# Designing an antibody Fv against an RNA-binding S4 domain protein

The target is an RNA-binding S4 domain-containing protein from Bdellovibrionota.

Target sequence: MQDFIPPKPPKSFRIVLELNRSEKRLDAVLLAAIKAQSEDLNLREITRTQYKELFKDGKILIKGQRATPSSSVAKGVTYVDILGFKNK

Starting Fv, numbered sequentially along each chain: VH: QVQLVQSGAEVKKPGSSVKVSCKASGGNFLLNLFSWVRQAPGQGLEYLGEVFVALGSTNYNKKFKGRVTITADKSTSTAYMELSSLRSEDTAVYYCARSDGYIFPDGPYSQYWGQGTMVTVSS VL: DVVMTQSPLSLPVTLGQPASISCRSSQSLLLSDGNNYLNWFQQRPGQSPRRLIYKASNRSSGVPDRFSGSGSGTDFTLKISRVEAEDVGVYYCMQDLADPYTFGQGTKLEIK

The two are predicted to dock like this:
Amino acid sequence: MQDFIPPKPPKSFRIVLELNRSEKRLDAVLLAAIKAQSEDLNLREITRTQYKELFKDGKILIKGQRATPSSSVAKGVTYVDILGFKNK
Amino acid sequence: QVQLVQSGAEVKKPGSSVKVSCKASGGNFLLNLFSWVRQAPGQGLEYLGEVFVALGSTNYNKKFKGRVTITADKSTSTAYMELSSLRSEDTAVYYCARSDGYIFPDGPYSQYWGQGTMVTVSS
Amino acid sequence: DVVMTQSPLSLPVTLGQPASISCRSSQSLLLSDGNNYLNWFQQRPGQSPRRLIYKASNRSSGVPDRFSGSGSGTDFTLKISRVEAEDVGVYYCMQDLADPYTFGQGTKLEIK
């Protein structure tokens, strides 16, 4: 039961994805969710360059593991953790 | 407040097509999953398919594959369902429903329904 | 296709009494995310359906707490603790785990 909700890393922002079907591109799904949320408006204004750097720098995690832009996302609930985003 | 308003009733001949609209007001249209369900007179509910507006990805009930097309128009906040090669057994009330496509930890699980559109297929 | 079987199909109930509707699926609706992809819908006479319960046991926004869902895997139950006049209508279970999504036959709830 607790292994369905992974521990949230310190100083991270968590996005909860819930999909009715699997999607082949994590980067597309996650960007749509980032643009939709209003809890962190700095993150919402992320540029495509900054977004690619989050992936490159290993700052996008699923279950504590580095995710890639081409990771698939399964049907159901997936917890995505974004480490230390700064928009300056 | 989210509100879904569907286009009016239609009477169609066999072999023709129908396109039903579902206009959304309120909420963020791009985040939405739009589903279509039908109900023949005196019968239960039958799923047709869905579109996730942000990605344009669709899923169709294989019973209707090739005959059903579901689309969304961001500029008018309107989802569409088109059913081609109509048969008398396609006579039904067609409903659109909207669900939130992505949930944050404290976000609501909400679903909204249109009022239904009667499509009658007769000679 | 996943077959959803409801019981009973007709349910006469006295006002103020509890009601219970059973739904059985031909395959497990439990996904690896820990959720059961089973929904309950209510359709009042002349109205559009509305979702009462999602993921087997969670009430949708605005649904009174006299409605509760339970079950896991293949066997699910909708309960109404005290039936009110406004509860008249047809109740459907629906699975959204496997394509195509499918509904049960419906259970018509009536006040006797």
């Amino acid at each position: 039961m607790q292994d369905f909700i992974p521990p949230k890393p310190p100083k991270s922002f968590r996005i909860v994805l819930e999909l009715n079907r699997s999607e082949k591109r994590l980067d597309a799904v996650l960007l749509a969710a980032i643009k939709a949320q209003s809890e962190d408006l700095n993150l919402r204004e992320i540029t495509r360059t900054q977004y690619k750097e989050l992936f490159k720098d290993g700052k996008i995690l699923i279950k504590g593991q580095r995710a890639t832009p081409s990771s698939s996302v399964a049907k159901g609930v997936t917890y995505v953790d974004i480490l230390g985003f700064k928009n300056k | 407040q989210v509100q879904l308003v569907q286009s009016g009733a239609e009477v169609k001949k066999p072999g023709s097509s129908v396109k039903v609209s579902c206009k959304a007001s309120g909420g963020n249209f791009l985040l939405n999953l739009f589903s279509w369900v039908r109900q023949a007179p005196g019968q239960g509910l039958e799923y047709l398919g869905e579109v996730f507006v942000a990605l344009g990805s669709t899923n169709y009930n294989k019973k209707f594959k090739g005959r059903v097309t579901i689309t969304a128009d961001k500029s008018t906040s309107t989802a569409y369902m088109e059913l081609s090669s109509l048969r008398s057994e396609d006579t039904a009330v067609y409903y659109c429903a909207r669900s939130d496509g992505y949930i944050f930890p404290d976000g609501p699980y909400s679903q909204y329904w249109g009022q239904g559109t009667m499509v009658t297929v007769s000679s | 296709d996943v077959v959803m079987t409801q019981s009973p199909l007709s349910l006469p109930v006295t006002l103020g009494q509890p009601a219970s509707i059973s739904c059985r699926s031909s395959q497990s609706l439990l996904l690896s995310d820990g959720n059961n992809y089973l929904n309950w819908f209510q359709q009042r006479p002349g109205q559009s359906p509305r979702r009462l319960i999602y993921k087997a046991s969670n009430r949708s926004s605005g649904v009174p707490d006299r409605f509760s869902g339970s079950g896991s895997g293949t066997d699910f139950t909708l309960k109404i603790s005290r039936v009110e006049a406004e509860d008249v209508g047809v109740y459907y279970c629906m699975q959204d785990l496997a394509d195509p999504y499918t509904f049960g036959q419906g259970t018509k709830l009536e006040i006797k």

Every complex here is a computed model, and every binding outcome is a prediction drawn from those models rather than a measurement.

## CDR-H2 and the light-chain loops

The first design carries H:T58N (H: and L: mark the binder's heavy and light chains, and target residues have no prefix). H:T58 sits in CDR-H2 and only grazes R21. Following the mutation, predicted binding is essentially unaltered. The asparagine forms a backbone hydrogen bond to R21, apparently of little net value, and the starting Fv remains the working design.

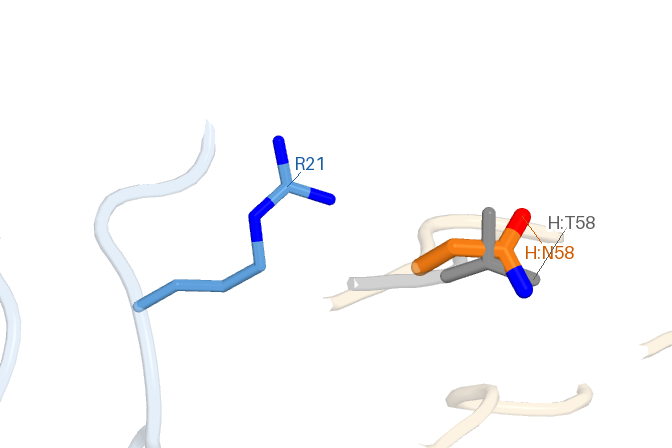
H:T58N beside R21, with the old side chain in gray, the new one in orange and the target in blue. The close-ups each come from a single predicted structure, whose polar contacts are dashed; only those that persist from model to model count as bonds in the text.

L:L31D changes a CDR-L1 leucine that rests against K75. Swap it in and the Fv ends up a weaker predicted binder. The variant cannot be placed reliably on the target, so its contacts are unknown. An acid beside a lysine looks attractive, but nonpolar contact with the lysine's hydrocarbon stem may matter more here.

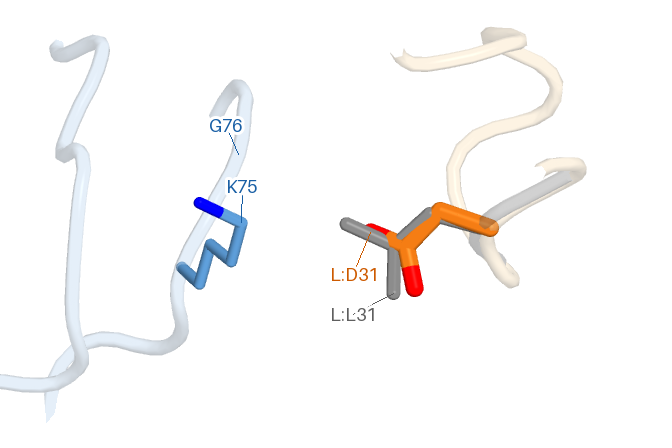
L:L31D laid onto the working design's pose, near K75 and G76.

L:L97Y replaces a CDR-L3 leucine that just brushes K75. If it is made, binding is likely to be comparable. Tyrosine makes equally marginal contact, and although H:N59 now leans on R21, the mutation is not carried forward.

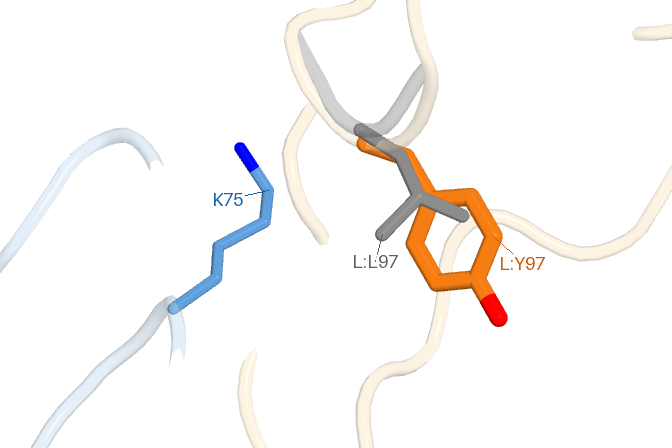
L:L97Y shown with K75.

## CDR-H3 along the target strand

H:F104K replaces a CDR-H3 phenylalanine lying against I15 and Q37. This variant is predicted to engage the target more strongly than the working design does, and takes its place. The lysine lies along V16, and their backbones hydrogen-bond. H:Y102 also gains a main-chain bond with E18, along with packing and a hydrogen bond at E23. Losing the ring plausibly lets the loop pair with the edge of the target's strand.

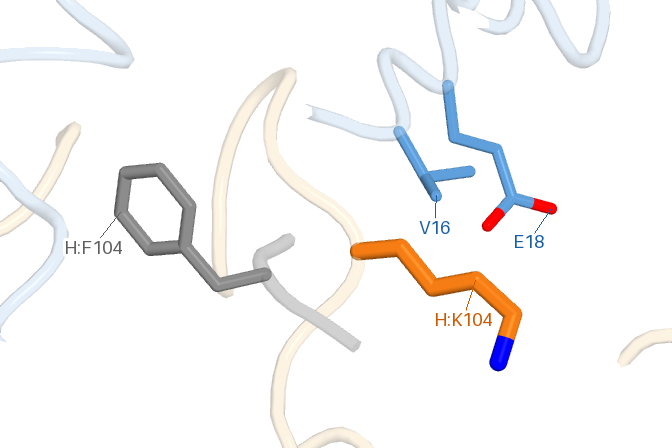
H:F104K near V16 and E18, with the earlier binder laid onto the new pose.

H:Y102D/H:Y109N changes two tyrosines in the same loop. H:Y102 has those bonds to E18 and E23 and nestles among L19, E23 and V29, while H:Y109 touches and hydrogen-bonds to E18. Following the pair, predicted binding is greatly reduced. No dependable binding geometry emerges. Removing both rings and adding an acid near two glutamates could each hurt, but this design cannot apportion the blame.

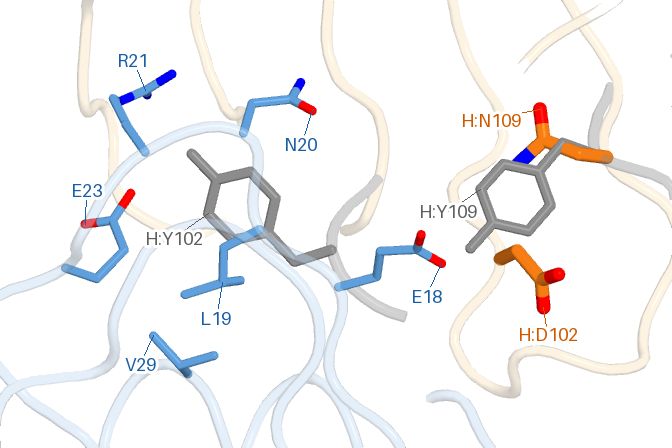
H:Y102D/H:Y109N overlaid on the working design's pose, around E18, L19, E23 and V29.

H:Y102K changes only the tyrosine among L19, E23 and V29. Swap it in and the Fv is expected to be a far weaker binder. Again the model settles on no trustworthy placement. A positive charge might seem to suit the nearby glutamates, but the site probably needs a side chain that covers its nonpolar surface without burying a charge.

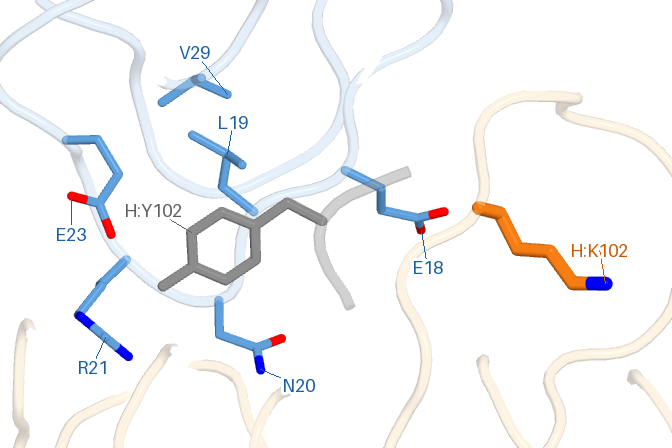
H:Y102K overlaid on the working design's pose, around E18, L19, E23 and V29.

## The target loop from N20 to E23

H:S57R alters a CDR-H2 serine that hydrogen-bonds to R21 and E23 and also has a backbone bond to R21. If it is made, binding is likely to be better, so this becomes the working design. Arginine forms a salt bridge with E23, hydrogen-bonds to N20 and lies against R21, which picks up contacts with H:Y47, H:E50 and H:N59. These gains seem to outweigh the closeness of two positive charges, the loss of H:Y102's packing against E23 and the loss of L:D33's bond to the V77 backbone.

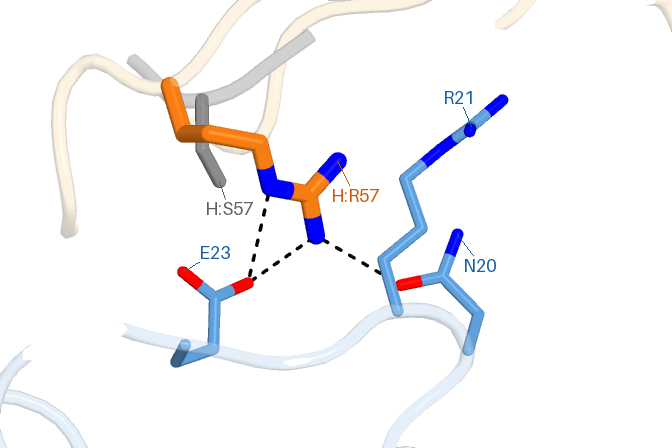
H:S57R with N20, R21 and E23.

H:L33H changes a CDR-H1 leucine that at this point scarcely reaches N20. The variant is predicted to engage the target less strongly than the working design does. Histidine makes fuller contact with N20, but the binder shifts. Despite some gains elsewhere, H:Y47 and H:E50 lose contacts with R21, and H:L55 leaves A28. The closer local fit probably comes at the expense of the surrounding network.

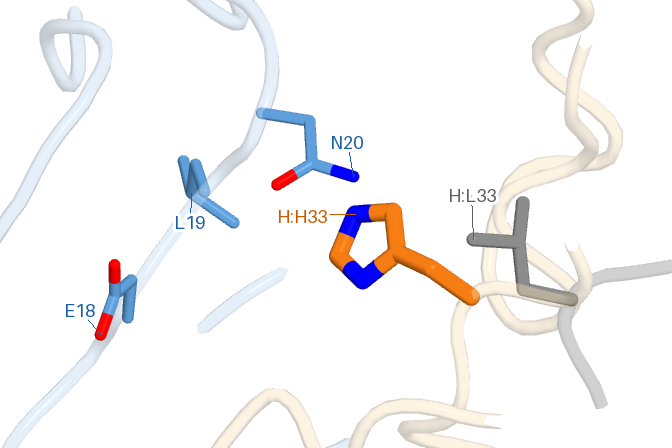
H:L33H beside E18, L19 and N20.

## Heavy-chain contacts around the helix and R21

H:Y102L replaces the CDR-H3 tyrosine, which in the current model simply rests against E18. Following the mutation, predicted binding is enhanced, and it joins the working design. Leucine restores the main-chain bond with E18 and reaches A33 on the helix, though H:Y109 loses its packing against E18. A smaller, branched hydrophobe may fit between strand and helix while letting the backbones pair.

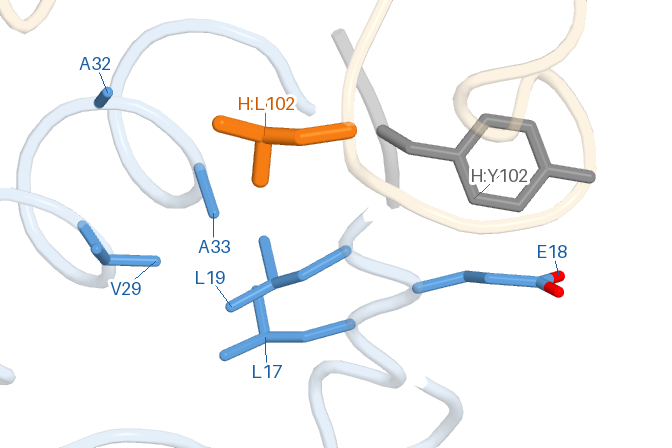
H:Y102L among L17, E18, L19, V29, A32 and A33.

H:L31F enlarges a CDR-H1 leucine that sits against A36. Swap it in and the Fv is modeled as binding much like the working design, which keeps its leucine. The ring spreads across A32, K35 and A36, so covering more of this helix surface appears to add little.

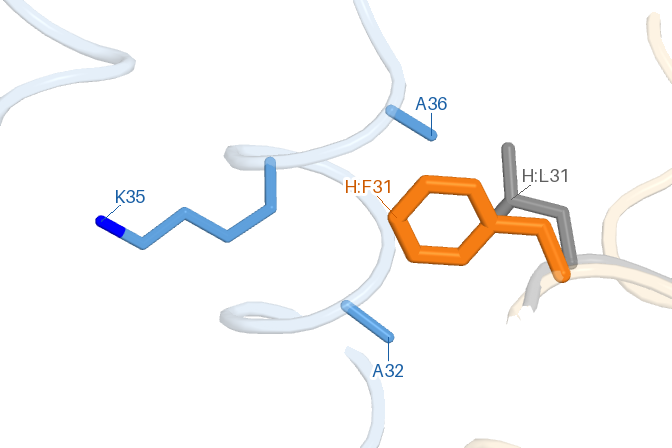
H:L31F with A32, K35 and A36.

H:F52L/H:N59E changes two CDR-H2 residues: the phenylalanine skims E23, and the asparagine contacts and hydrogen-bonds to R21. If both mutations are made, binding is likely to be far better, and both are carried forward. H:L52 still only skims E23, while H:E59 lies against R21 without the hydrogen bond. Elsewhere, H:N28 bonds to the A36 backbone and H:K104 gains contact with E18 and V77. An acid near R21 may improve the charge balance, and a smaller residue at H:52 may let the binder settle, but neither mutation is tested alone.

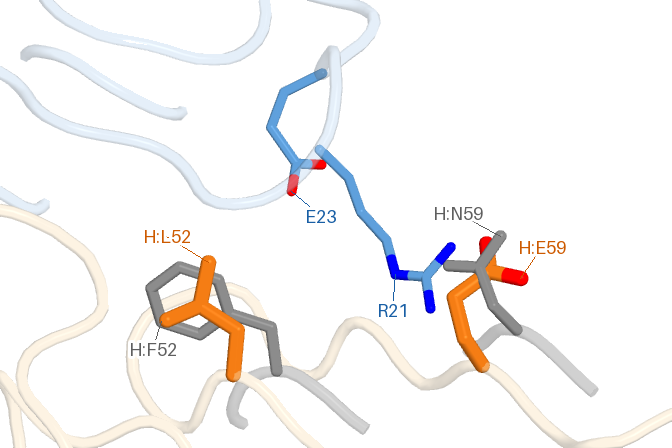
H:F52L/H:N59E near R21 and E23.

H:L55P replaces the CDR-H2 leucine spanning E23, A28 and V29. This variant is predicted to engage the target far less strongly than the working design does. Proline keeps only V29. Although H:L31 gains A32, H:L102 loses A32 and A33, and H:N28 loses its bond to A36. Proline's short reach and constrained backbone probably disturb how the binder sits along the helix.

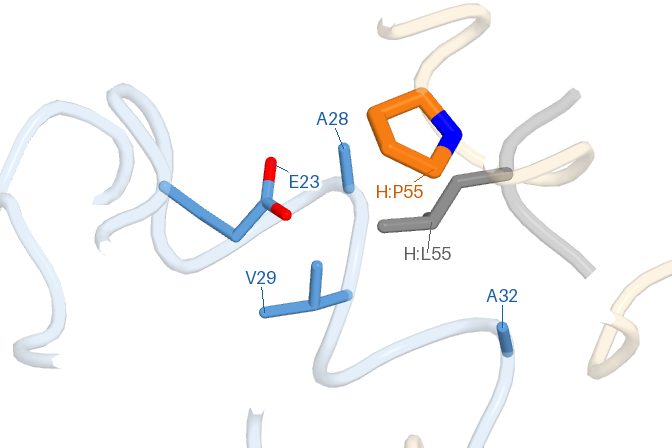
H:L55P with E23, A28, V29 and A32.

## The CDR3 loops at E18 and R21

H:K104D reverses the charge of the lysine that pairs with the V16 backbone and contacts V16, E18 and V77. Following the mutation, predicted binding is sharply reduced. Aspartate hardly reaches V16 and the backbone bond is gone; H:I103 gains A36, but H:L102 loses A33. A short acid presumably cannot supply lysine's long packing surface and may be repelled by E18.

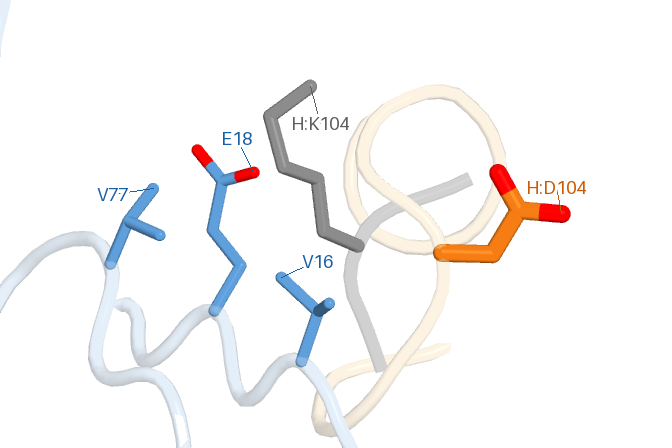
H:K104D beside V16, E18 and V77.

H:Y109Q changes the tyrosine that hydrogen-bonds to E18 and, in the working design, again leans on it. Swap it in and the Fv is expected to bind about as well, so the tyrosine stays. Glutamine keeps the hydrogen bond without the packing, suggesting that the polar contact matters more than the ring.

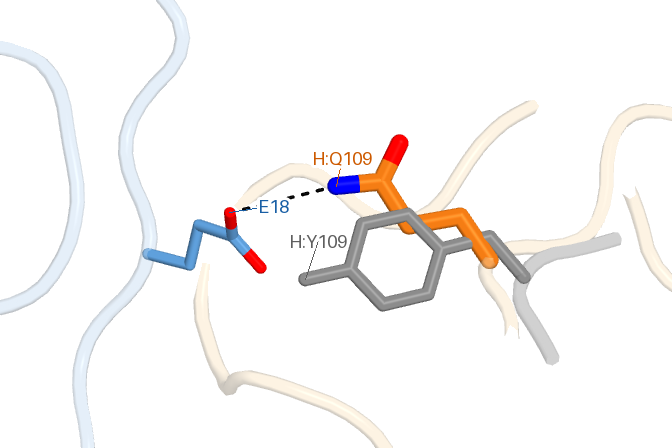
H:Y109Q shown with E18.

H:L102K replaces the leucine that pairs with the E18 backbone and touches A32 and A33. If it is made, binding is likely to be far poorer. The binder shifts, leaving the lysine in only glancing contact with V16 and E18. H:K104 loses its hold on V16, and H:N28 its bond to A36. As with H:Y102K, a charge seems poorly tolerated at this largely nonpolar site.

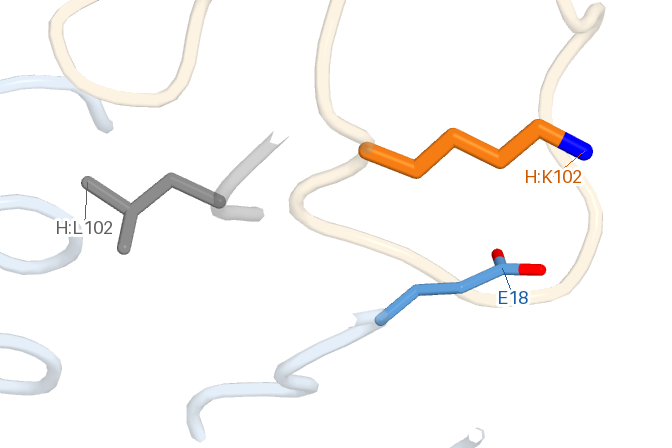
H:L102K near E18, with the earlier binder laid onto the new pose.

H:L102F puts an aromatic ring in place of that same leucine between E18 and the helix alanines. The variant is predicted to engage the target far less strongly than the working design does. Phenylalanine retains the E18 backbone bond and contacts L19, V29 and A32, so its own contacts hardly explain the drop. However, H:K104 loses E18 and V77, and H:N28 loses A36. Since leucine also outranks tyrosine, a bulky ring here may compromise the fit of other residues.

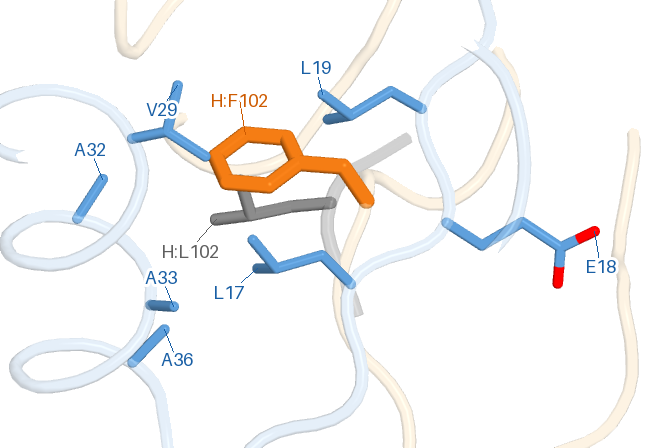
H:L102F among E18, L19, V29, A32, A33 and A36.

L:Y101N changes a CDR-L3 tyrosine that lies against R21 and hydrogen-bonds to it. Following the mutation, predicted binding is reduced. Asparagine makes no persistent contact with the target, probably because it is too short to reach the arginine.

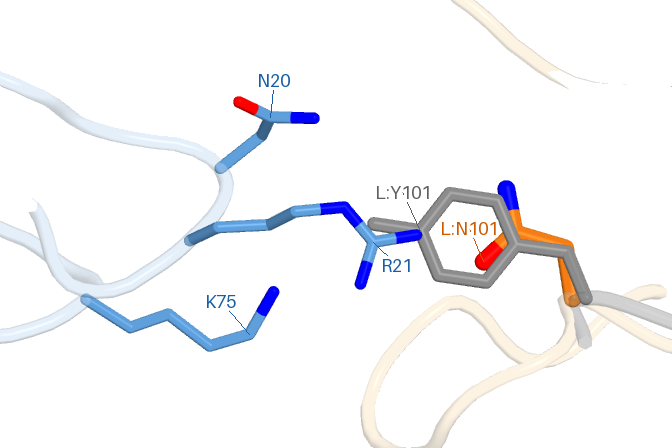
L:Y101N with N20, R21 and K75.

## The interface as a whole

The highest-ranked design carries H:F52L/H:S57R/H:N59E/H:Y102L/H:F104K. It is predicted to bind far better than the starting Fv, and its interface is modeled with confidence.

Final sequence: VH: QVQLVQSGAEVKKPGSSVKVSCKASGGNFLLNLFSWVRQAPGQGLEYLGEVLVALGRTEYNKKFKGRVTITADKSTSTAYMELSSLRSEDTAVYYCARSDGLIKPDGPYSQYWGQGTMVTVSS VL: DVVMTQSPLSLPVTLGQPASISCRSSQSLLLSDGNNYLNWFQQRPGQSPRRLIYKASNRSSGVPDRFSGSGSGTDFTLKISRVEAEDVGVYYCMQDLADPYTFGQGTKLEIK

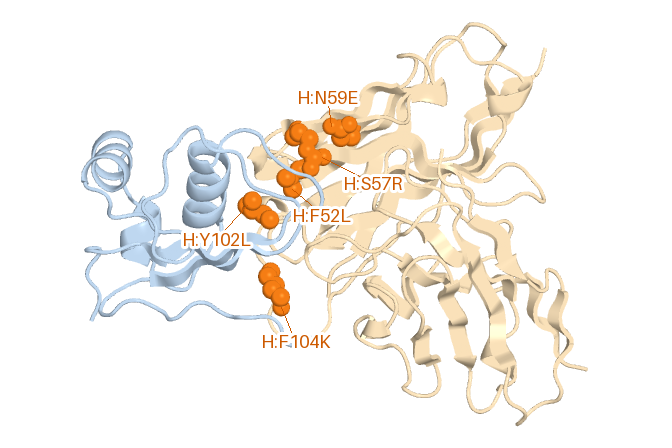
The whole final complex, with the target in pale blue, the binder in pale orange and side chains that differ from the start as orange spheres.

The predictions favor a CDR-H3 that pairs its backbone with V16 and E18. Of the residues tried, leucine suits H:102 best, where it meets A32 and A33, and lysine suits H:104, where it extends across V16, E18 and V77. E18 also takes a salt bridge from L:K55 and a hydrogen bond from either tyrosine or glutamine at H:109.

At the target loop, the models favor arginine at H:57 to reach N20 and E23. R21 is surrounded by the acids H:E50, H:E59 and L:D99 and by the tyrosine at L:101, though the support for H:E59 comes only in combination with H:L52. Leucine is preferred at H:55 against the helix, at H:33 beside N20 and at L:31 against K75.

The predictions argue against a charge or an aromatic ring at H:102, aspartate at H:104 or L:31, proline at H:55, histidine at H:33 and shortening L:101 to asparagine. Larger rings at H:31 and L:97 are tolerated but bring no clear predicted gain.